The target is a putative exodeoxyribonuclease 8 PDDEXK-like domain-containing protein from Cytophagales.

Target sequence: MNYRSIPRISNSDLTEFKNHIFGYNKKKPVAAFAFGTALHELILEPHKVSELPGNIDLALVQKLALNAKNDKYLRWIVPFSRKEIIKLWEDPATGLALKSKLDIVHKGRIVVDIKSTSCKSLADFLKSSENYDYDRQAAFYLDAIGAKQFLFVAVQKVAPFHIWIVQYYEGGTFIAAGRKKYKTLLREWKRRIDSGQQFKPSTWCQNPENQEGIVNSITGL

Starting minibinder sequence: MPDDEKNVVHVLVIMDDGRVTLFISINGGDPVQVDRADLEALLRNEELFTSASRDLLRQLHALA

Predicted structure:
Amino acid sequence: MNYRSIPRISNSDLTEFKNHIFGYNKKKPVAAFAFGTALHELILEPHKVSELPGNIDLALVQKLALNAKNDKYLRWIVPFSRKEIIKLWEDPATGLALKSKLDIVHKGRIVVDIKSTSCKSLADFLKSSENYDYDRQAAFYLDAIGAKQFLFVAVQKVAPFHIWIVQYYEGGTFIAAGRKKYKTLLREWKRRIDSGQQFKPSTWCQNPENQEGIVNSITGL
Amino acid sequence: MPDDEKNVVHVLVIMDDGRVTLFISINGGDPVQVDRADLEALLRNEELFTSASRDLLRQLHALA
Repeated sequence: MNYRSIPRISNSDLTEFKNHIFGYNKKKPVAAFAFGTALHELILEPHKVSELPGNIDLALVQKLALNAKNDKYLRWIVPFSRKEIIKLWEDPATGLALKSKLDIVHKGRIVVDIKSTSCKSLADFLKSSENYDYDRQAAFYLDAIGAKQFLFVAVQKVAPFHIWIVQYYEGGTFIAAGRKKYKTLLREWKRRIDSGQQFKPSTWCQNPENQEGIVNSITGL
Repeated sequence: MPDDEKNVVHVLVIMDDGRVTLFISINGGDPVQVDRADLEALLRNEELFTSASRDLLRQLHALA
């Protein structure tokens, strides 16, 4: 069973749920997800990469991965950290079953998440964090393992290809706001289960051939 | 001066309840905390930095 099909609620499942609740007509960023996945694998587990996806800019993703591997901080922290950690956990308030896949965990205290970004400046990246609910993601991942610090490694996809490392503390207002966001979504999710209207994320299907026809999602619509 | 002989800057940003604390590393050196005045001093000698690092220093100055 691959990670995405595990029938537990991830942060990305909460995004799909939020979009469903509010009627947002979101485009599916298949190429962006493929790019991000390839970048993570090239940085974190290059020995597992045999083929790169054909729907992404291969020269760019390889360039960005090399830049990230040469970054002083990443060169220091990655070898001494656990990588691609899957944590299965529960929300104590609702009892809902949760899952998280963490890019980098250092000594159970620091969570590091690698983001590729089209932002042209650090200021724009910082402002966009609320628009992409990065506060929700950070809080969700910190709470999964009881960690204290969260770092975004923002890898700029446009020239001059900066790497911005941005740190937040667990006790700060950014994480508190993100925690409120995910807990609010979980309470609504639980309410829908209790009323017989459970939301089913599209990725919980274990058969890849059903992804376009998603039988479990169709039965809820 | 050719760009390959110029200084390169890397950054770590610490966000703490709306406060921005900036650390920079020059040519892979030890990170040093910098404030707006330090960034202004670096920018007065901006020709010593690569074009990418000048761009980064200007962005950090705007945040400080």

Nothing here is measured in a lab: the structures are predicted, and each outcome reflects how the predicting model scores the interface.

## Mutant 1: D17A

Binder loop residue Asp17 rests against target Thr173 and hydrogen-bonds to its side chain and backbone. D17A is expected to reduce affinity, so the starting design remains the current lead. Alanine barely reaches Thr173, and the missing carboxylate hydrogen bonds may account for the cost.

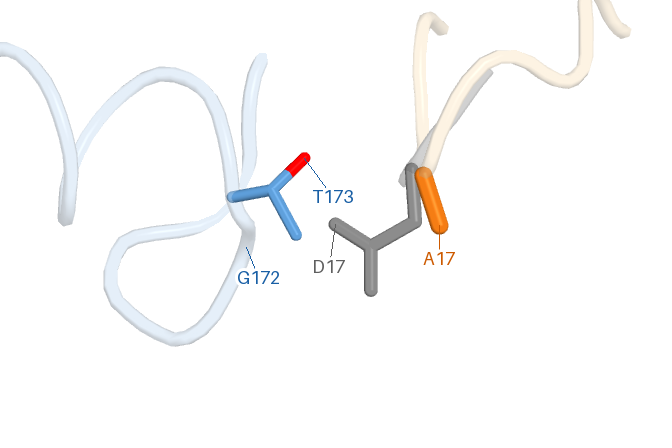
D17A near target Gly172 and Thr173, with the old side chain gray, the new one orange and target residues blue. Dashes in these pictures mark polar contacts in a single prediction; the text counts only contacts that most of the models share.

## Mutant 2: Q59F

In the binder's second helix, Gln59 contacts target Ser121 and hydrogen-bonds to the Leu122 backbone. Q59F scores below the current lead. The ring meets target Leu122, Ala123 and Leu126, while packing shifts elsewhere. Added hydrophobic contact apparently cannot make up for the amide's hydrogen bond.

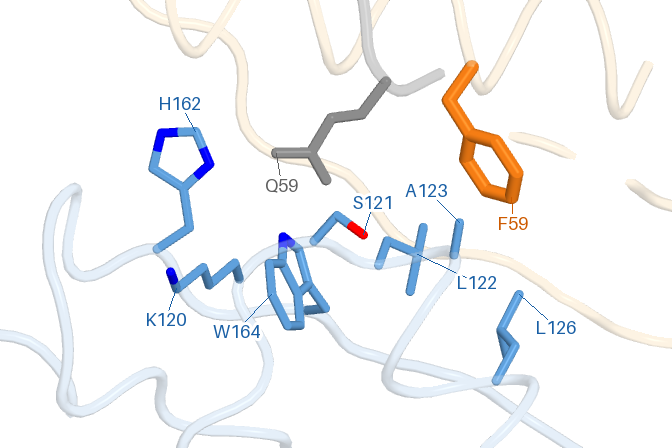
Q59F with target Ser121, Leu122, Ala123 and Leu126.

## Mutant 3: M15P, T50S

Met15, on the binder's first strand, touches target Leu126 and Tyr168 and pairs with the Gln167 backbone. Binder Thr50 has no stable contact. Together the replacements are predicted to be neutral and are not kept. Pro15 meets target Val166 and Tyr168, while Ser50 stays unengaged. The backbone bond and binder Asp17's contacts disappear, so the contacts do not explain this tolerance.

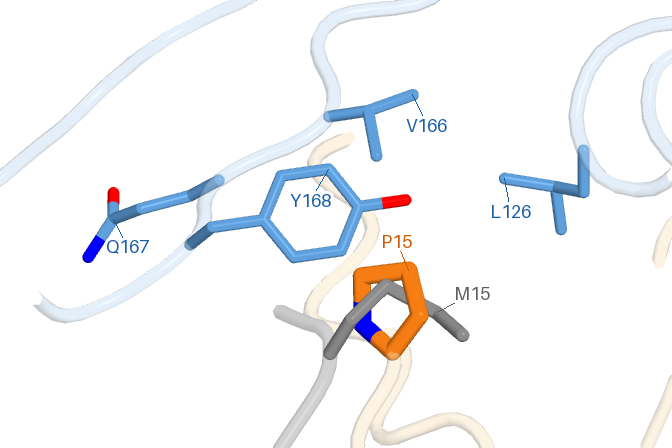
M15P with target Leu126, Val166, Gln167 and Tyr168.

## Mutant 4: A52M, Q59M

On the binder's second helix, Ala52 grazes target Pro160 and His162, while Gln59 bonds to the target's Leu122 backbone. The pair is predicted to be strongly deleterious. No reliable binding arrangement emerges, and neither replacement can be singled out.

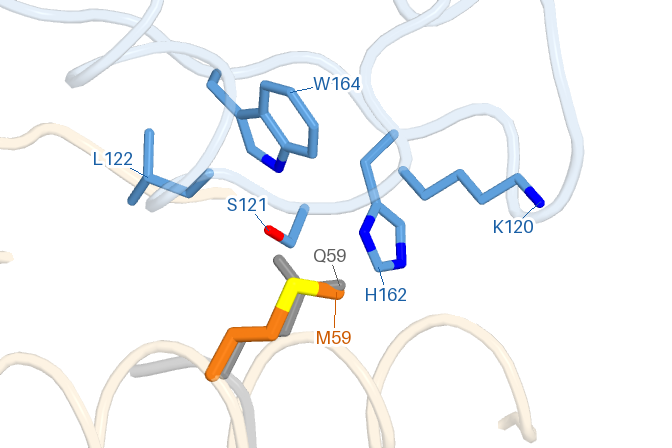
Q59M near target Ser121, Leu122, His162 and Trp164.

## Mutant 5: V13L, D55F, Q59L

Binder Val13 pairs with the backbone of target Ile165 and Gln167 and touches Val166. From the helix, Asp55 and Gln59 hydrogen-bond to target His162 and Leu122, respectively. This mutant scores far below the current lead. Its placement is uncertain, though removing two polar anchors is a plausible cause of the drop.

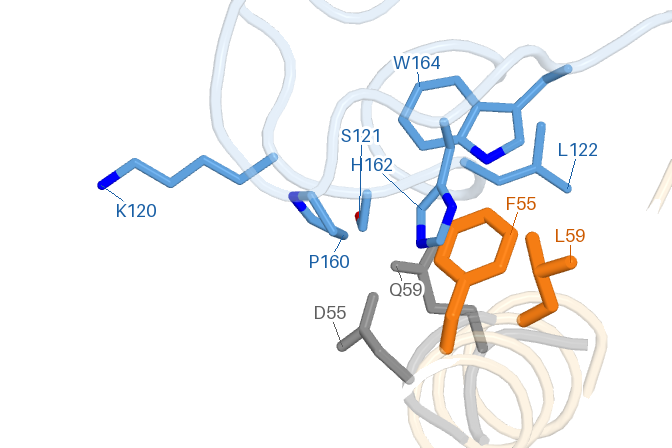
Q59L and D55F laid onto the earlier design's pose, near target Ser121, Leu122, Pro160 and His162.

## Mutant 6: L12T, A52L, L63F

Binder strand residue Leu12 lies against target Ile165. On the helix, Ala52 skims target Pro160 and His162, and Leu63 meets target Leu122, Ala123 and Leu126. The combination is expected to hurt greatly. Without a dependable model of the complex, the cause stays unresolved.

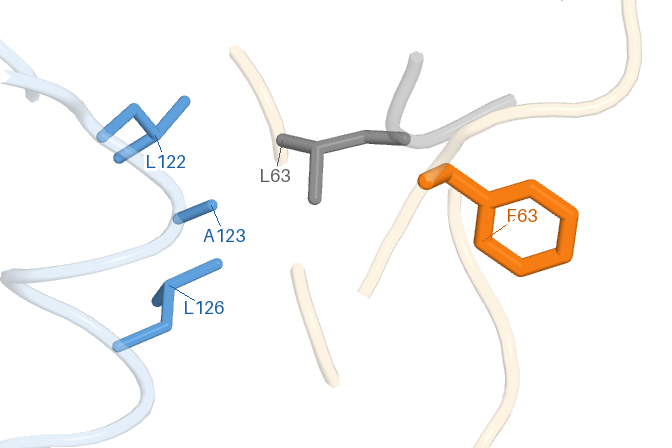
L63F laid onto the earlier design's pose, beside target Leu122, Ala123 and Leu126.

## Mutant 7: Q59T

Binder Gln59, the partner of target Ser121 and Leu122, now changes alone. Q59T is expected to reduce affinity sharply, and the binder cannot be placed with confidence. Threonine is probably too short to keep the hydrogen bond, and its β-branching suits helices poorly.

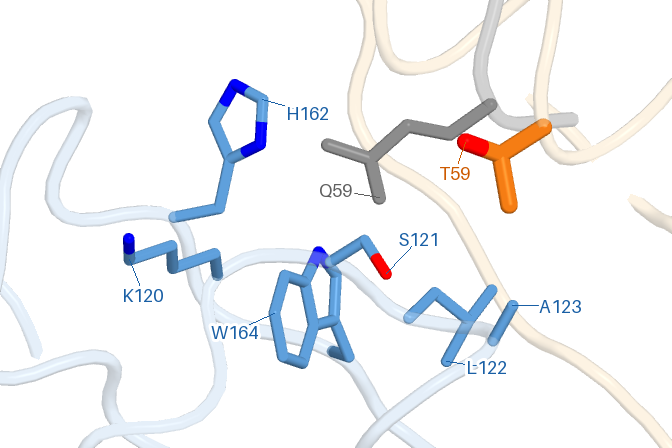
Q59T near target Ser121, Leu122, Ala123 and His162.

## Mutant 8: G29Y

The backbone of binder loop residue Gly29 hydrogen-bonds to target Lys72. G29Y scores about level with the current lead, which stays unchanged. Tyrosine finds no lasting contact, suggesting that the original bond contributes little.

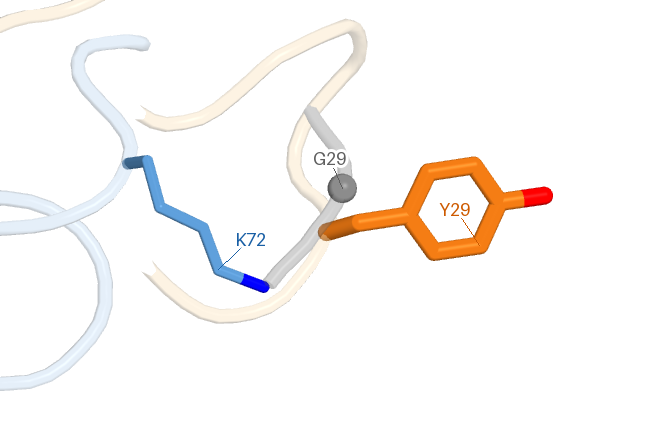
G29Y near target Lys72.

## Mutant 9: G28D

Neighboring Gly28 also bonds to target Lys72 through its backbone. G28D is predicted to be beneficial and becomes the current lead. Aspartate keeps that bond and adds a salt bridge to target Arg75, while binder His10 and Ser25 settle against Lys72. A negative charge plausibly suits this basic patch.

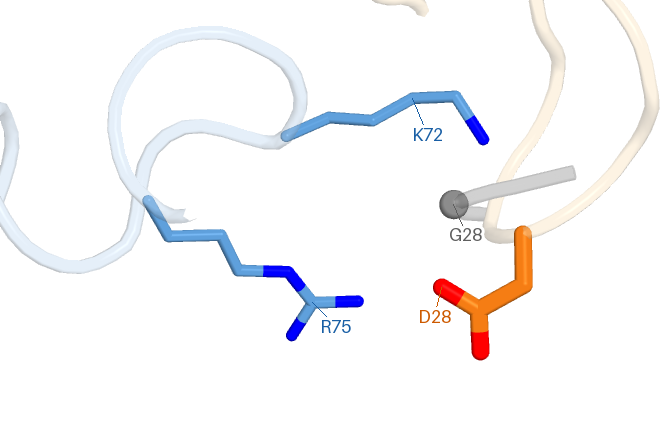
G28D with target Lys72 and Arg75.

## Mutant 10: H10S, P31Y

Binder His10, on the first strand, leans on target Lys72, and loop residue Pro31 scarcely reaches target Tyr73. The mutant is superior by the score, so both replacements carry forward. Ser10 makes little contact, Tyr31 now lies against Lys72, and binder Leu63 picks up target Ala123. The ring may be a better partner for lysine's aliphatic stem, but the two effects are not separated.

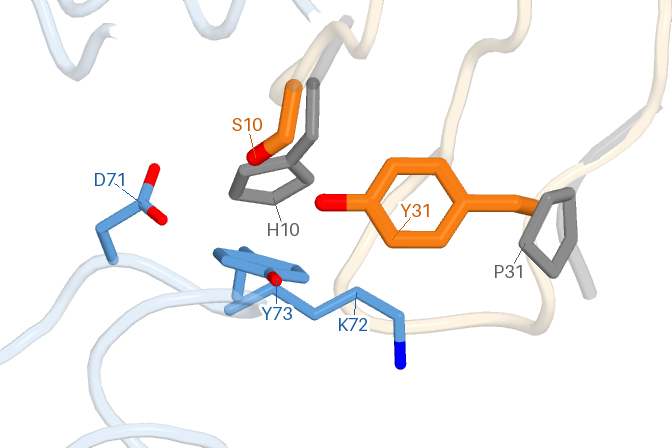
H10S and P31Y with target Asp71, Lys72 and Tyr73.

## Mutant 11: V13F, S25D, D28W

Binder Val13 pairs with the target strand, Ser25 on the second strand touches target Lys72, and Asp28 bridges to target Arg75. These replacements are predicted to be highly deleterious. Phe13 keeps the pairing and meets target Leu122 and Val166, Asp25 hardly contacts Lys72, and Trp28 covers target Asn70 through Lys72 without the salt bridge. Binder Met15 and Asp55 lose some packing, perhaps because the added bulk disturbs the fit.

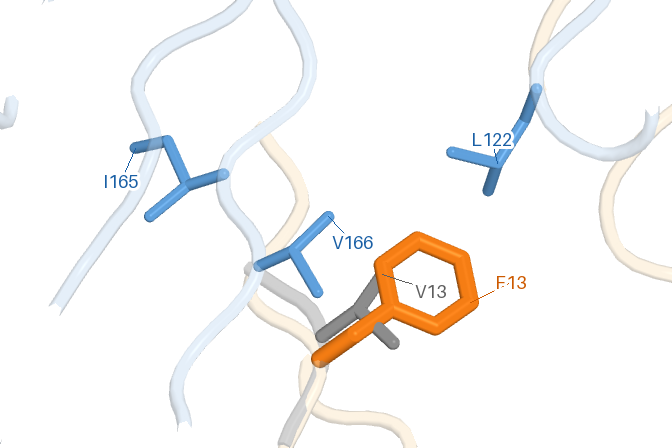
V13F with target Leu122, Ile165 and Val166.

## Mutant 12: D28Y, L63Y

Binder Asp28 engages target Lys72 and Arg75, while Leu63 sits against target Leu122, Ala123 and Leu126. The predicted effect is neutral, and neither replacement is kept. Tyr28 touches target Asn70 instead, and Tyr63 loses Leu122. New interactions may compensate, including a backbone bond from binder Val11 to target Ile165 and a salt bridge from binder Asp30 to Lys72.

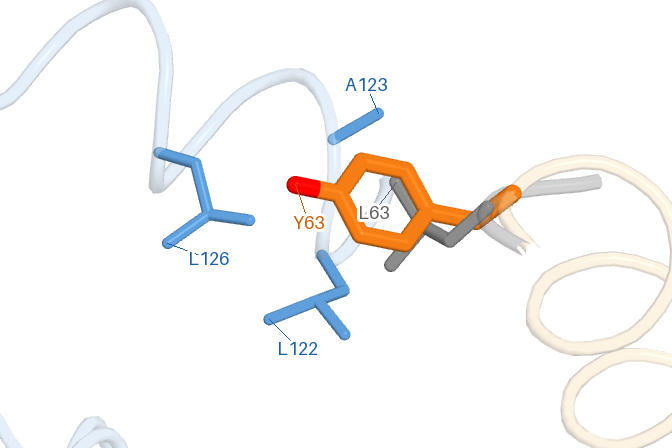
L63Y with target Leu122, Ala123 and Leu126.

## Mutant 13: M15W, D17T

Binder Met15 contacts target Leu126, Gln167 and Tyr168, and Asp17 holds target Thr173. By the score, this mutant is inferior to the current lead. Trp15 adds target Val166, while Thr17 only brushes the surface and binder Asp16 takes over the Thr173 hydrogen bonds. That rearrangement may carry a cost, but the contacts offer no clear explanation.

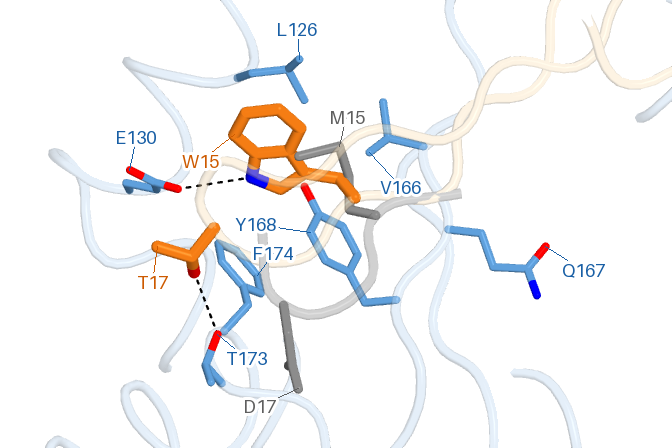
M15W and D17T with target Leu126, Val166, Tyr168 and Thr173.

## Mutant 14: D17P, Y31L, A52M

In the current lead, Asp17 bonds to target Thr173, Tyr31 rests on target Lys72, and Ala52 lies at the fringe of target Pro160 and His162. Changing all three is expected to hurt severely. Pro17 touches Thr173 without hydrogen bonds, Leu31 disengages, and Met52 reaches His162. The losses in either binder loop could contribute, as could the larger residue at 52.

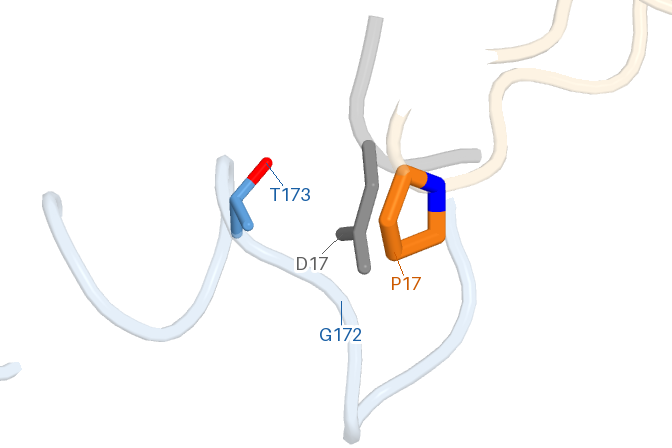
D17P near target Gly172 and Thr173.

## Mutant 15: D3E, L12Y, D28G

Binder Asp3 has no regular partner, Leu12 touches target Tyr73 and Ile165, and Asp28 engages target Lys72 and Arg75. The set is expected to enhance affinity and becomes the current lead. Tyr12 keeps leucine's contacts, adds target Leu151 and Gln167, and hydrogen-bonds to the latter. Glu3 stays free and Gly28 barely meets Lys72, but binder Asp30 now bridges to that lysine and Tyr31 bonds to target Asp71. Tyr12 is a likely contributor, though it is not tested alone.

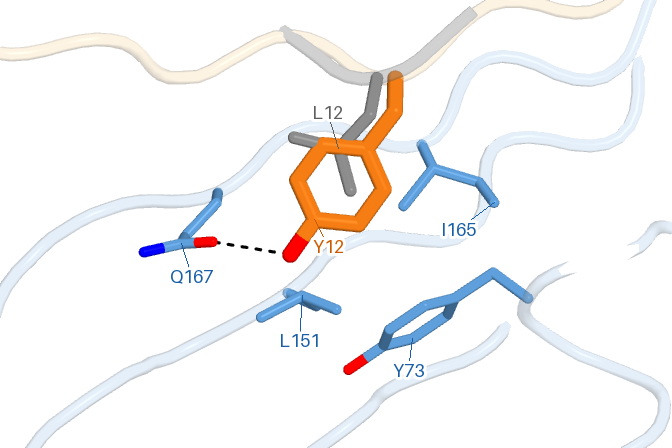
L12Y with target Tyr73, Leu151, Ile165 and Gln167.

## Mutant 16: I14Y

On the binder's first strand, Ile14 fits against target Gln167 and Tyr169. I14Y scores below the current lead. Tyrosine keeps only Gln167, and binder Tyr31 loses its packing with target Asp71. The compact, branched isoleucine probably matches this surface better.

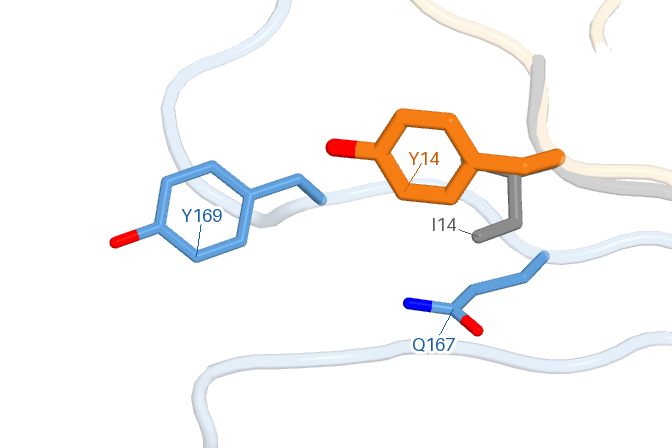
I14Y with target Gln167 and Tyr169.

## Mutant 17: Y31V

Binder Tyr31 spans target Asp71, Lys72 and Tyr73 and hydrogen-bonds to Asp71. Y31V is expected to reduce affinity greatly. Valine makes no persistent contact, and binder Asp30's salt bridge also goes. The aromatic ring's reach and its hydroxyl seem to secure this loop.

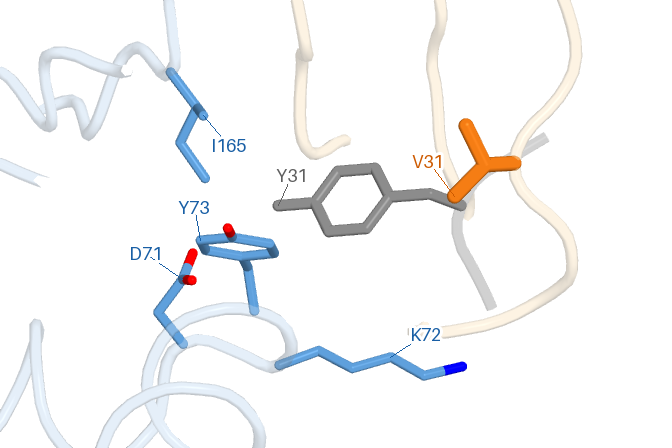
Y31V near target Asp71, Lys72, Tyr73 and Ile165.

## What the predictions favor

The best design overall is mutant 15, which scores far above the start. It carries D3E, H10S, L12Y and P31Y, with position 28 back at glycine.

Final sequence: MPEDEKNVVSVYVIMDDGRVTLFISINGGDYVQVDRADLEALLRNEELFTSASRDLLRQLHALA

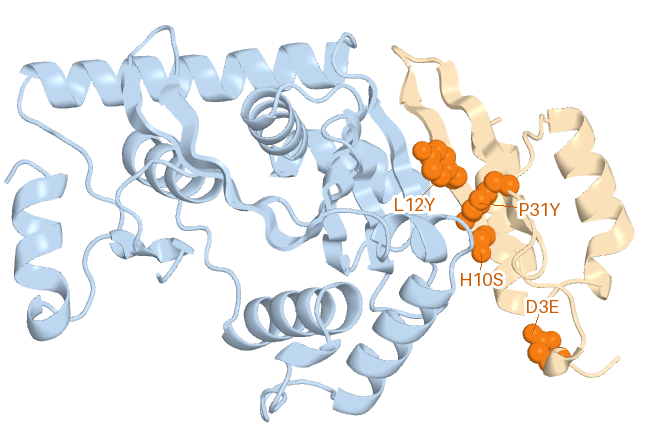
The final complex, with the target pale blue, the binder pale orange and side chains that differ from the start as orange spheres.

The predictions favor a binder strand that pairs with target Ile165 and Gln167 through the backbones of positions 13 and 15. Its side chains are mostly hydrophobic and of moderate size: Val11, Val13, Ile14 and Met15. Position 12 has room for a tyrosine that both packs and hydrogen-bonds, whereas tyrosine at 14 is disfavored.

Around this strand, the preferred binder has Gln59 reaching the target's Leu122 backbone, Asp17 beside target Thr173, and Tyr31 across target Asp71 to Tyr73. It also retains Asp55 and Leu56 at target His162, and Leu63 at target Leu122. An acidic binder residue near target Lys72 or Arg75 appears useful, but it need not sit at position 28.

The clearest things to avoid are giving up the amide at binder position 59, shrinking Tyr31 and trimming Asp17 to alanine. Larger residues at 13 and 52 also warrant caution, although they appear only in poorly scoring mutants that carry other replacements too.